Side-chain replacements in a minibinder for a bacterial RNase H domain protein

How can a small helical protein grip a surface where amides, hydroxyls and lysine charges lie among exposed hydrophobic side chains? Covering a polar group strips away its water, a cost that a binder must somehow repay. That is the problem at this site on a bacterial RNase H type-1 domain-containing protein.

Target sequence: MQWYINVDGASSGNPGRSGAGVVARDKDGLIILTRSVFLGEMTNNMAEYEALLIALNDAVQNSVKDVTVYTDSQLVANQINGLYKIKNTTLFQYVKKIKQTAGNFNHFAIHYIPREKNREADKLAKDAILKG

Starting minibinder, 73 residues: QNESFGNHSEAEIKYYDEAIDLIYDFLKFLYGKGFSQEEMYDKLIKAAKKYGIDLDMAKDAFSEYMDMLYLMQ

Predicted starting complex, target first:
């Protein structure tokens, strides 16, 4: 089973009130799952990583074996893919957790996309801040 | 070892490793001098433009450094 997942973390200030948005689709483009989760106070980078962890944990709980993620955070994509050295210990621990969780999959990929191509996840993340 | 999730050359990774370390050292120096976050950002972007450093990477490294400072509070 293959999931294609858009994730976004949003913050009202940095640090600030934060939310996570997740949209998971099958190979035919049918929406399987959405998440809109209030995260409390954190930095924007932490919110981006929290949204990713939520998405991967959902995939694990649904026995998904093939996961492709799209993020509008260049930092997150490049840190996970090994292009950027990680200097921040907190972000390093997020990457460690993500790699451990992704170890449950037969295939895992993460790609950077422009923010304008991530509007659904962005709206869910911002909605979570308003309702939190 | 790091190509499990990406397809980046050793030379490309080495460039970013060295640039990120340099940016962190520079930001640490500016912070120690008492510059504001806005001043540190402006000085970093000017230096990155002058020396041909990838601006998006410099902004990402700045963001990561600021997270570290916020979490120290």

The binder meets the target through its opening loop and its first and third helices. All structures and effects on binding described here come from a computer model's assessment of the interface, and none is measured. Each design is made from, and compared with, the best one so far, called the reference. The questions spell out the binder's residues in full and give the target's in three-letter form.

What follows from changing glutamate 64 to asparagine? From the third helix, the glutamate hydrogen bonds to Gln79 and the backbone of Lys87 and Asn88, and rests against Leu91.

Result: Predicted binding is weaker, so the starting design remains the reference. The asparagine touches only target Leu75, and the hydrogen bonds disappear. A shorter, neutral side chain probably cannot hold this target loop as the carboxylate does.

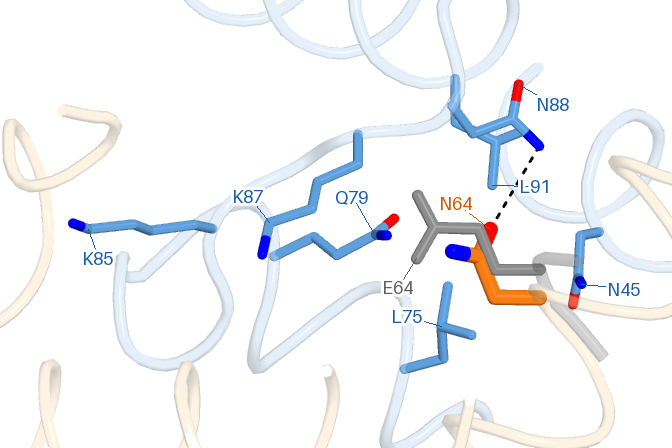
Glutamate 64 to asparagine near target Gln79, Lys87 and Asn88, with the old side chain gray, the new one orange and target residues blue. Throughout, dashed lines are the polar contacts of just the one model drawn; a bond that most other predictions lack is treated as absent in the text.

What about histidine 8 to phenylalanine, methionine 57 to leucine and methionine 66 to glutamine? The histidine, in the opening loop, touches Leu83. On the third helix, methionine 57 meets Tyr84 and methionine 66 has no lasting partner.

Result: This is a better predicted binder and becomes the reference. The phenylalanine spreads across target Asn81, Gly82 and Leu83, the leucine stays against Tyr84, and the glutamine grazes Asn14. Broader coverage by a nonpolar ring may help, though no replacement is tested alone.

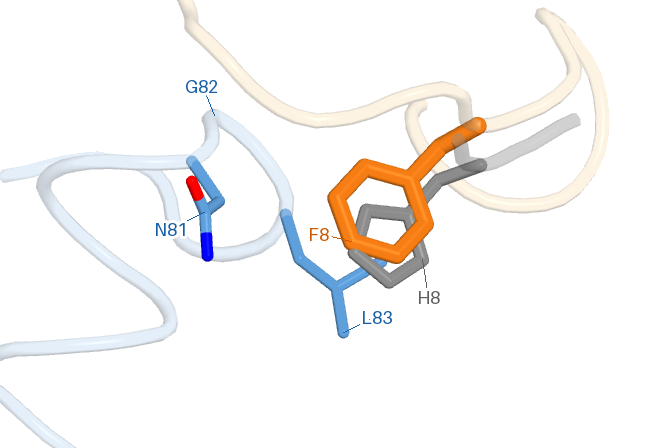
Histidine 8 to phenylalanine, with target Asn81, Gly82 and Leu83.

How does the binder fare with phenylalanine 8 to tyrosine, isoleucine 20 to threonine and glutamine 66 to methionine? The ring covers Asn81 through Leu83, the first-helix isoleucine contacts Tyr84, Lys85 and Lys87, and the glutamine brushes Asn14.

Result: The set is predicted to be tolerated, and the reference stands. The tyrosine covers the same patch, while the threonine loses target Tyr84 and the methionine has no regular contact. The patch seems to accept either ring.

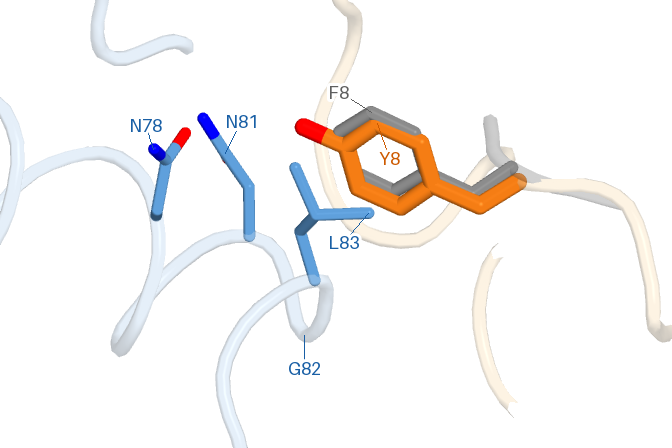
Phenylalanine 8 to tyrosine, beside target Asn81, Gly82 and Leu83.

What comes of glutamate 12 to tyrosine, aspartate 17 to arginine and glutamate 64 to lysine? On the first helix, glutamate 12 skims Leu83 and aspartate 17 lies against Lys85. Glutamate 64 bonds to Gln79, Lys87 and Asn88.

Result: Predicted affinity decreases sharply, and the design is dropped. The binder cannot be placed reliably, so its contacts are unknown. Removing three acids and adding two positive charges near target lysines plausibly causes repulsion.

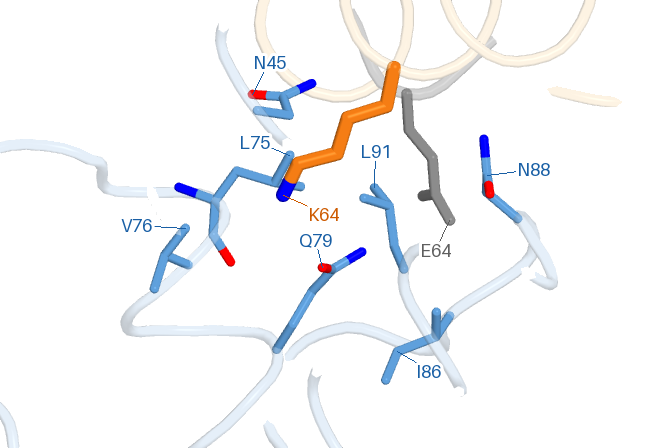
Glutamate 64 to lysine, overlaid on the reference pose near target Gln79, Asn88 and Leu91.

What happens with phenylalanine 5 to histidine, leucine 57 to valine and aspartate 60 to glutamate? The loop phenylalanine nestles among Ile80, Lys99, Ala102 and Phe108, and the leucine meets Tyr84. The third-helix aspartate hydrogen bonds to Gln74 and Tyr84 beside Leu75.

Result: The combination is predicted to be damaging and is not kept. The histidine reaches only target Asn81. The valine still touches Tyr84, and the glutamate bonds to Tyr84 but no longer to Gln74. Extra length at binder position 60 could be responsible, but so could either accompanying replacement.

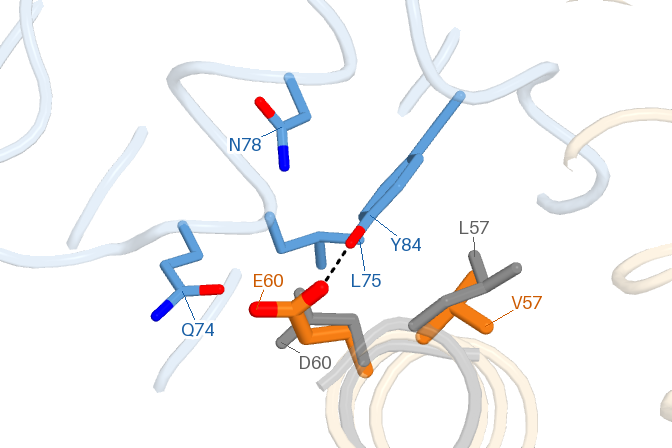
Aspartate 60 to glutamate and leucine 57 to valine, with target Gln74, Leu75 and Tyr84.

What does aspartate 60 to methionine do alone? The aspartate sits against Leu75 and bonds to Gln74 and Tyr84.

Result: Predicted binding is much weaker, and the aspartate stays. Methionine touches the same target residues without hydrogen bonding. A long, flexible chain with no polar tip may fit poorly in this partly polar spot.

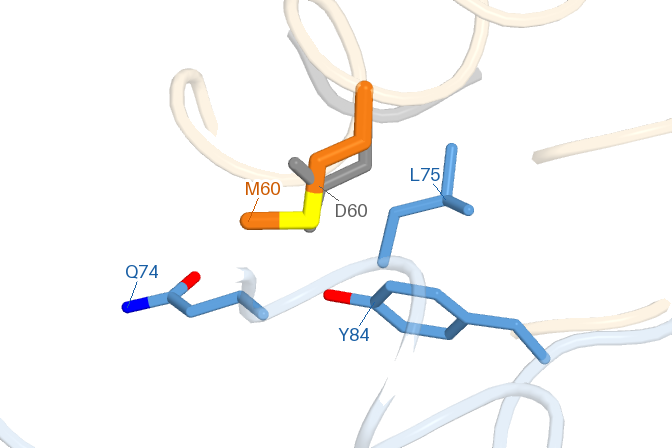
Aspartate 60 to methionine, among target Gln74, Leu75 and Tyr84.

And leucine 71 to aspartate? Near the end of the third helix, the leucine leans on Thr90.

Result: Predicted affinity increases, making this the reference. The aspartate hydrogen bonds to target Asn88 and Thr90. Nearby, binder Ser63 adds a backbone bond to target Asn45, binder Asp67 reaches target Leu91, and binder Tyr70 meets target Met46. Giving the amide and hydroxyl a polar partner appears to seat the helix more closely.

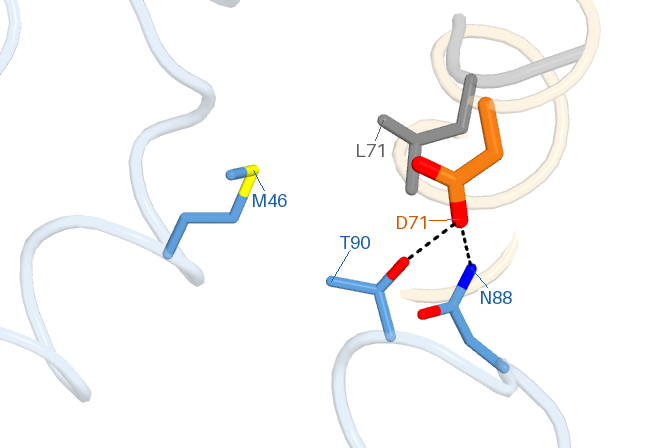
Leucine 71 to aspartate, with target Met46, Asn88 and Thr90.

What is the effect of leucine 57 to methionine, methionine 68 to isoleucine and aspartate 71 to leucine? Along the third helix, the leucine touches Tyr84, the methionine grazes Lys87 and Asn88, and the aspartate bonds to Asn88 and Thr90.

Result: The design is a poorer predicted binder and is set aside. The new side chains rest on target Tyr84, Asn88 and Thr90 respectively. The aspartate's hydrogen bonds vanish along with the neighboring contacts it brought, which is the likeliest explanation.

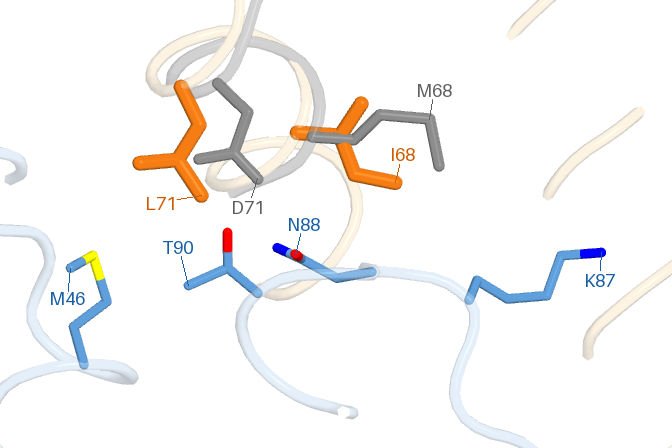
Aspartate 71 to leucine and methionine 68 to isoleucine, near target Lys87, Asn88 and Thr90.

How does serine 63 to glutamate turn out? This third-helix serine hydrogen bonds to Asn45 through both side chain and backbone.

Result: Predicted binding is weaker, so serine is retained. The glutamate hardly reaches target Asn45, and both bonds are gone. The close approach here probably suits a small hydroxyl better than a long, charged chain.

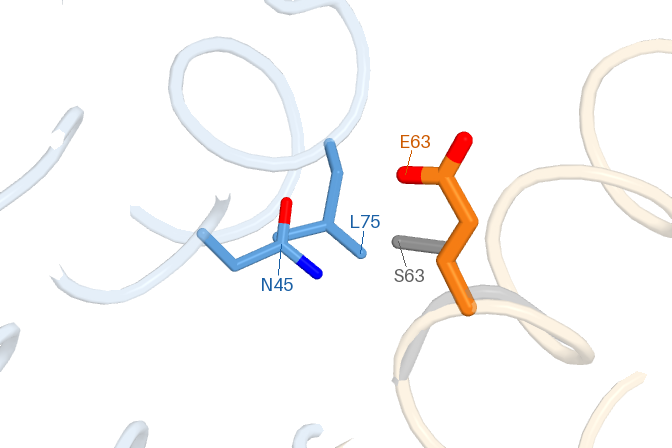
Serine 63 to glutamate, beside target Asn45 and Leu75.

What about glutamate 12 to phenylalanine, aspartate 56 to alanine and aspartate 67 to lysine? The glutamate brushes Leu83. On the third helix, aspartate 56 skims Gln74 and Tyr84, while aspartate 67 bonds to Thr43 and Asn45 and touches Leu91.

Result: These replacements are predicted to be severely damaging, and none is kept. No dependable bound arrangement emerges. Lysine cannot accept hydrogen bonds as aspartate does, which makes binder position 67 a suspect, although the loss of negative charge overall may also matter.

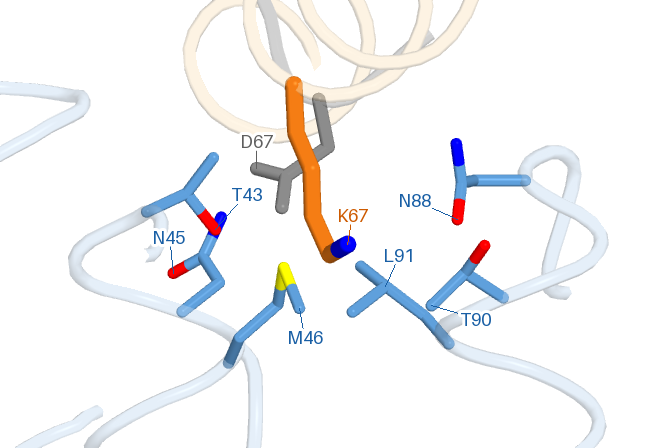
Aspartate 67 to lysine, overlaid on the reference pose near target Thr43, Asn45 and Leu91.

What follows from phenylalanine 5 to tyrosine, tyrosine 24 to phenylalanine and methionine 68 to threonine? Phenylalanine 5 contacts Ile80, Asn81, Lys99 and Phe108, tyrosine 24 on the first helix meets Lys87, and the methionine lightly touches Lys87 and Asn88.

Result: The trio is predicted to be advantageous and is carried forward as the reference. Both rings keep their target partners, except for Ile80, and the threonine hydrogen bonds to target Asn88. That bond is a plausible contributor, though its share cannot be separated.

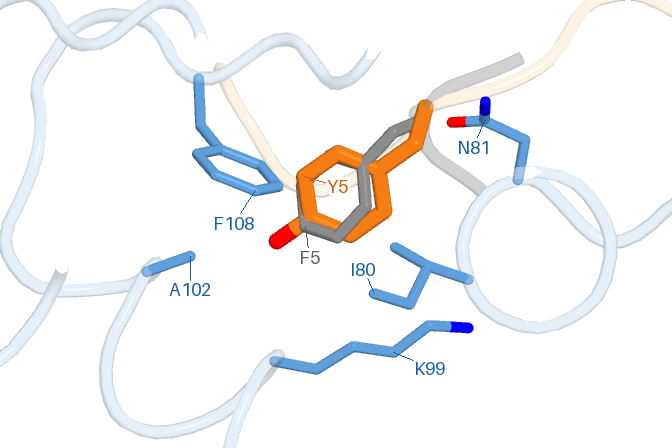
Phenylalanine 5 to tyrosine, with target Ile80, Asn81, Lys99 and Phe108.

What happens with isoleucine 13 to leucine, phenylalanine 24 to methionine and aspartate 56 to proline? The first-helix isoleucine grazes Gly82, the ring lies against Lys87, and the aspartate brushes Gln74 and Tyr84.

Result: Predicted affinity holds about level, and the reference is unchanged. The contacts persist, with the leucine also skimming target Leu83. These positions seem peripheral enough to accept different shapes.

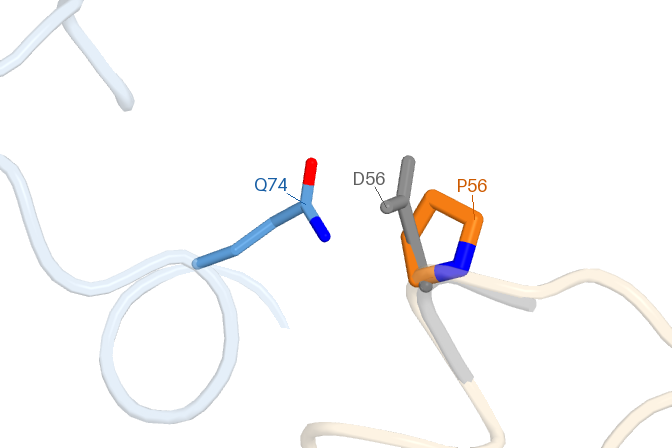
Aspartate 56 to proline, beside target Gln74.

What does tyrosine 5 to aspartate do? The ring rests on Asn81, Lys99 and Phe108.

Result: The replacement is predicted to be tolerated, but is not adopted. The aspartate makes only glancing contact with target Asn81, and binder Asp60 loses its bond to target Gln74. Apparently neither that bond nor the ring's packing is essential.

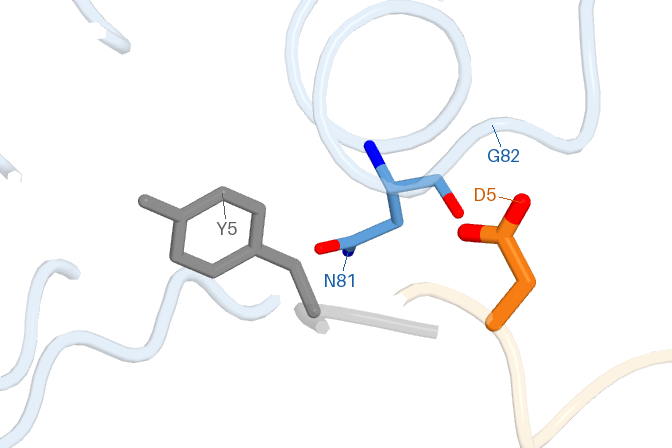
Tyrosine 5 to aspartate near target Asn81 and Gly82, with the reference overlaid on the variant's pose.

How does glutamate 64 to asparagine fare in the current reference? The glutamate still bonds to Gln79 and the backbone of Lys87 and Asn88, and touches Leu91.

Result: Predicted binding is far weaker, and glutamate stays. The asparagine touches target Leu75 and bonds to Gln79 and Asn88, but misses the loop backbone. Binder Thr68 also loses its bond to target Asn88. The glutamate's reach and charge probably support a wider network.

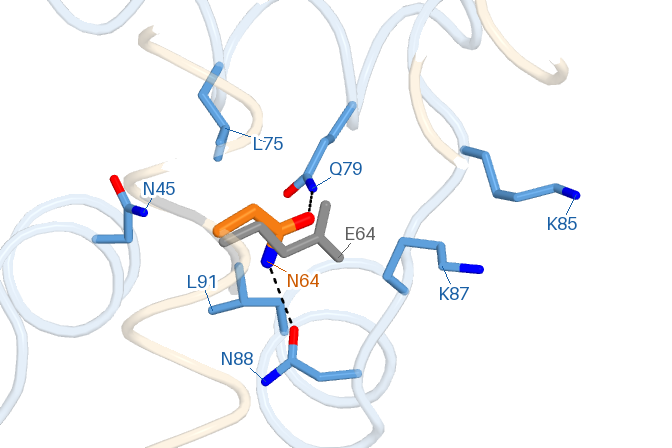
Glutamate 64 to asparagine, among target Leu75, Gln79, Lys87 and Asn88.

What of phenylalanine 8 to tyrosine by itself? The phenylalanine lies across Asn81, Gly82 and Leu83.

Result: This is a comparable predicted binder, and phenylalanine remains. Tyrosine makes the same contacts, suggesting that the ring does the work and the hydroxyl adds little.

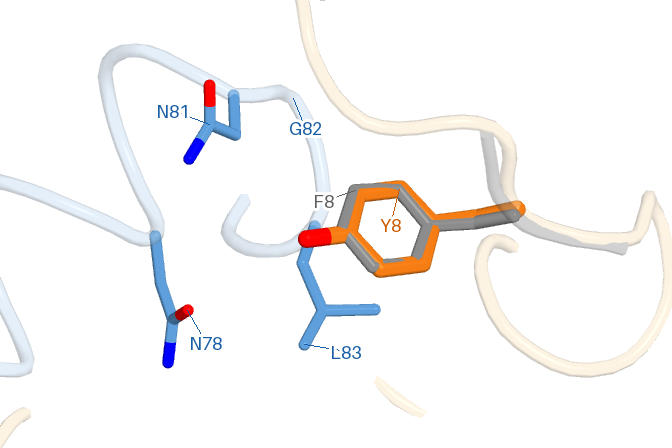
Phenylalanine 8 to tyrosine, with target Asn78, Asn81, Gly82 and Leu83.

What comes of tyrosine 5 to phenylalanine, phenylalanine 24 to tryptophan and aspartate 67 to asparagine? The tyrosine contacts Asn81, Lys99 and Phe108, the phenylalanine meets Lys87, and the aspartate bonds to Thr43 and Asn45.

Result: Predicted binding is much the same, leaving the reference in place. The rings keep their target partners apart from Asn81, and the asparagine preserves both hydrogen bonds. Binder position 67 may therefore depend more on hydrogen bonding than on charge.

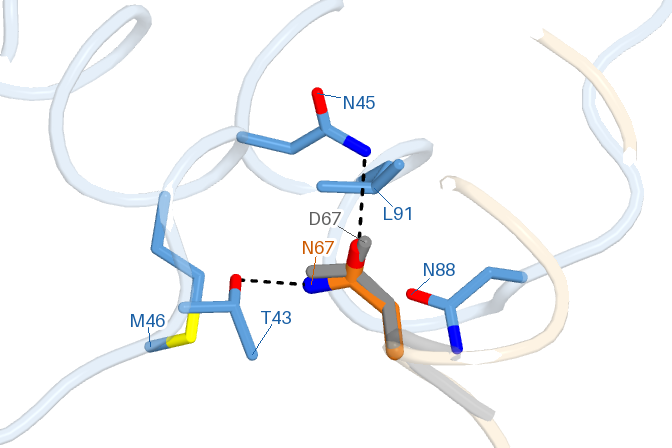
Aspartate 67 to asparagine, near target Thr43, Asn45 and Leu91.

And tyrosine 5 to tryptophan? The tyrosine's neighbors are Asn81, Lys99 and Phe108.

Result: Predicted affinity is essentially unchanged, so tyrosine stays. Tryptophan contacts target Ile80, Lys99, Ala102 and Phe108, while binder Asp60 gives up its bond to target Gln74. More hydrophobic contact at this loop position seems to bring little.

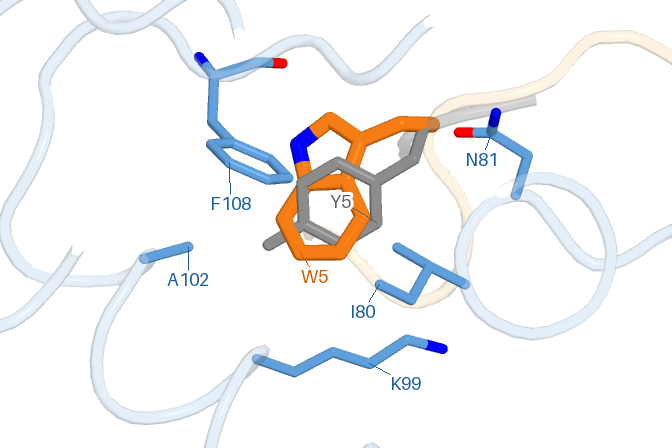
Tyrosine 5 to tryptophan, with target Ile80, Lys99, Ala102 and Phe108.

What is the effect of tyrosine 5 to phenylalanine, glycine 6 to leucine and aspartate 21 to leucine? The tyrosine touches Asn81, Lys99 and Phe108, and the adjacent glycine grazes Asn81. The first-helix aspartate forms salt bridges with Lys85 and Lys87.

Result: This is a far poorer predicted binder and is discarded. It sits differently, with the phenylalanine near target Tyr4, Arg25 and Lys27 through Gly29, and binder Leu6 against target Tyr70. Binder Leu21 only brushes target Asn78, Asn81 and Gly82. Since earlier designs accommodate the phenylalanine, the lost salt bridges or lost glycine flexibility are likelier causes.

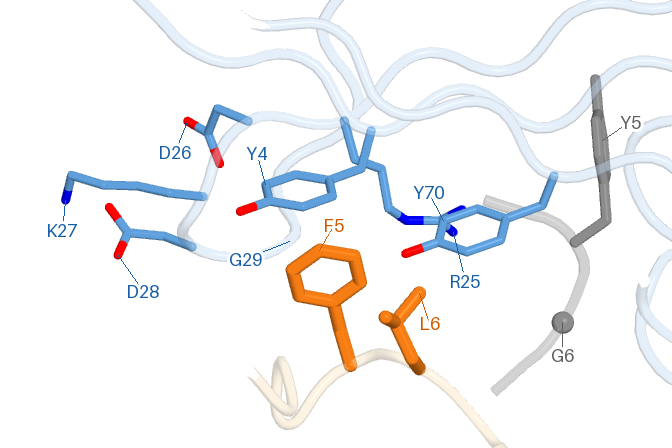
Tyrosine 5 to phenylalanine and glycine 6 to leucine near target Tyr4, Arg25 and Tyr70, with the reference overlaid on the variant's pose.

What happens with asparagine 2 to threonine, aspartate 17 to tryptophan and aspartate 60 to valine? The loop asparagine touches His107, aspartate 17 meets Lys85, and aspartate 60 bonds to Gln74 and Tyr84.

Result: The set is predicted to be tolerated, without displacing the reference. The threonine touches target Ala102, and the tryptophan lies against Tyr84 and Lys85 while bonding to the backbone of Gly82 and Leu83. The valine contacts target Leu75 and Tyr84 without hydrogen bonds. Its compactness may suit the site better than methionine's length, or the tryptophan may offset a loss.

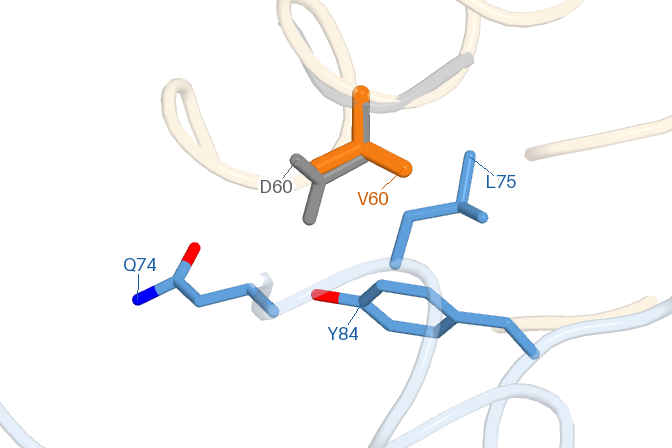
Aspartate 60 to valine, among target Gln74, Leu75 and Tyr84.

The best design overall is a far better predicted binder than the start. It carries Tyr5, Phe8, Phe24, Leu57, Gln66, Thr68 and Asp71 as its replacements.

Its sequence: QNESYGNFSEAEIKYYDEAIDLIFDFLKFLYGKGFSQEEMYDKLIKAAKKYGIDLDLAKDAFSEYQDTLYDMQ

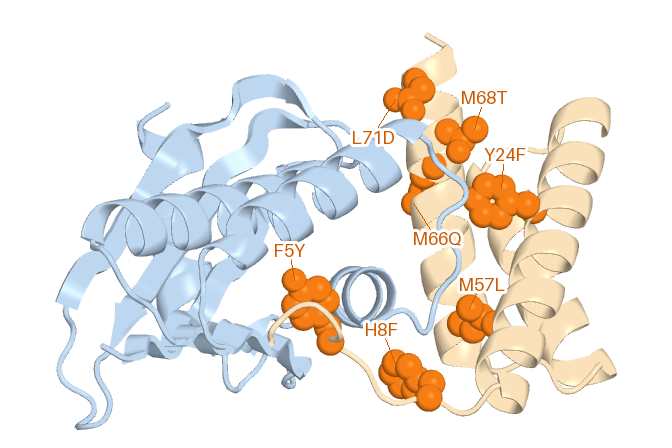
The whole final complex, with the target pale blue, the binder pale orange and side chains that differ from the start as orange spheres.

What does this target want from a binder? The predictions favor a polar face on the third helix. Binder Glu64 supplies a long carboxylate for target Gln79 and the backbone of Lys87 and Asn88. Binder Asp71 pairs with target Asn88 and Thr90, with binder Thr68 as a possible helper. Facing target Asn45 and Thr43, the binder does well with a small serine at 63 and a short hydrogen bond acceptor, aspartate or asparagine, at 67. Its position 60 appears to prefer a compact side chain, with aspartate the best supported.

Elsewhere, the favored designs keep an aromatic ring at binder position 8, glycine at 6, and an acid at 21 facing target Lys85 and Lys87, although the evidence for these comes from combined replacements. Binder positions 5 and 24 allow considerable variety. The predictions argue against asparagine at 64, long side chains at 60 or 63, leucine at 71, and combinations that trade the interface's acids for positive charges.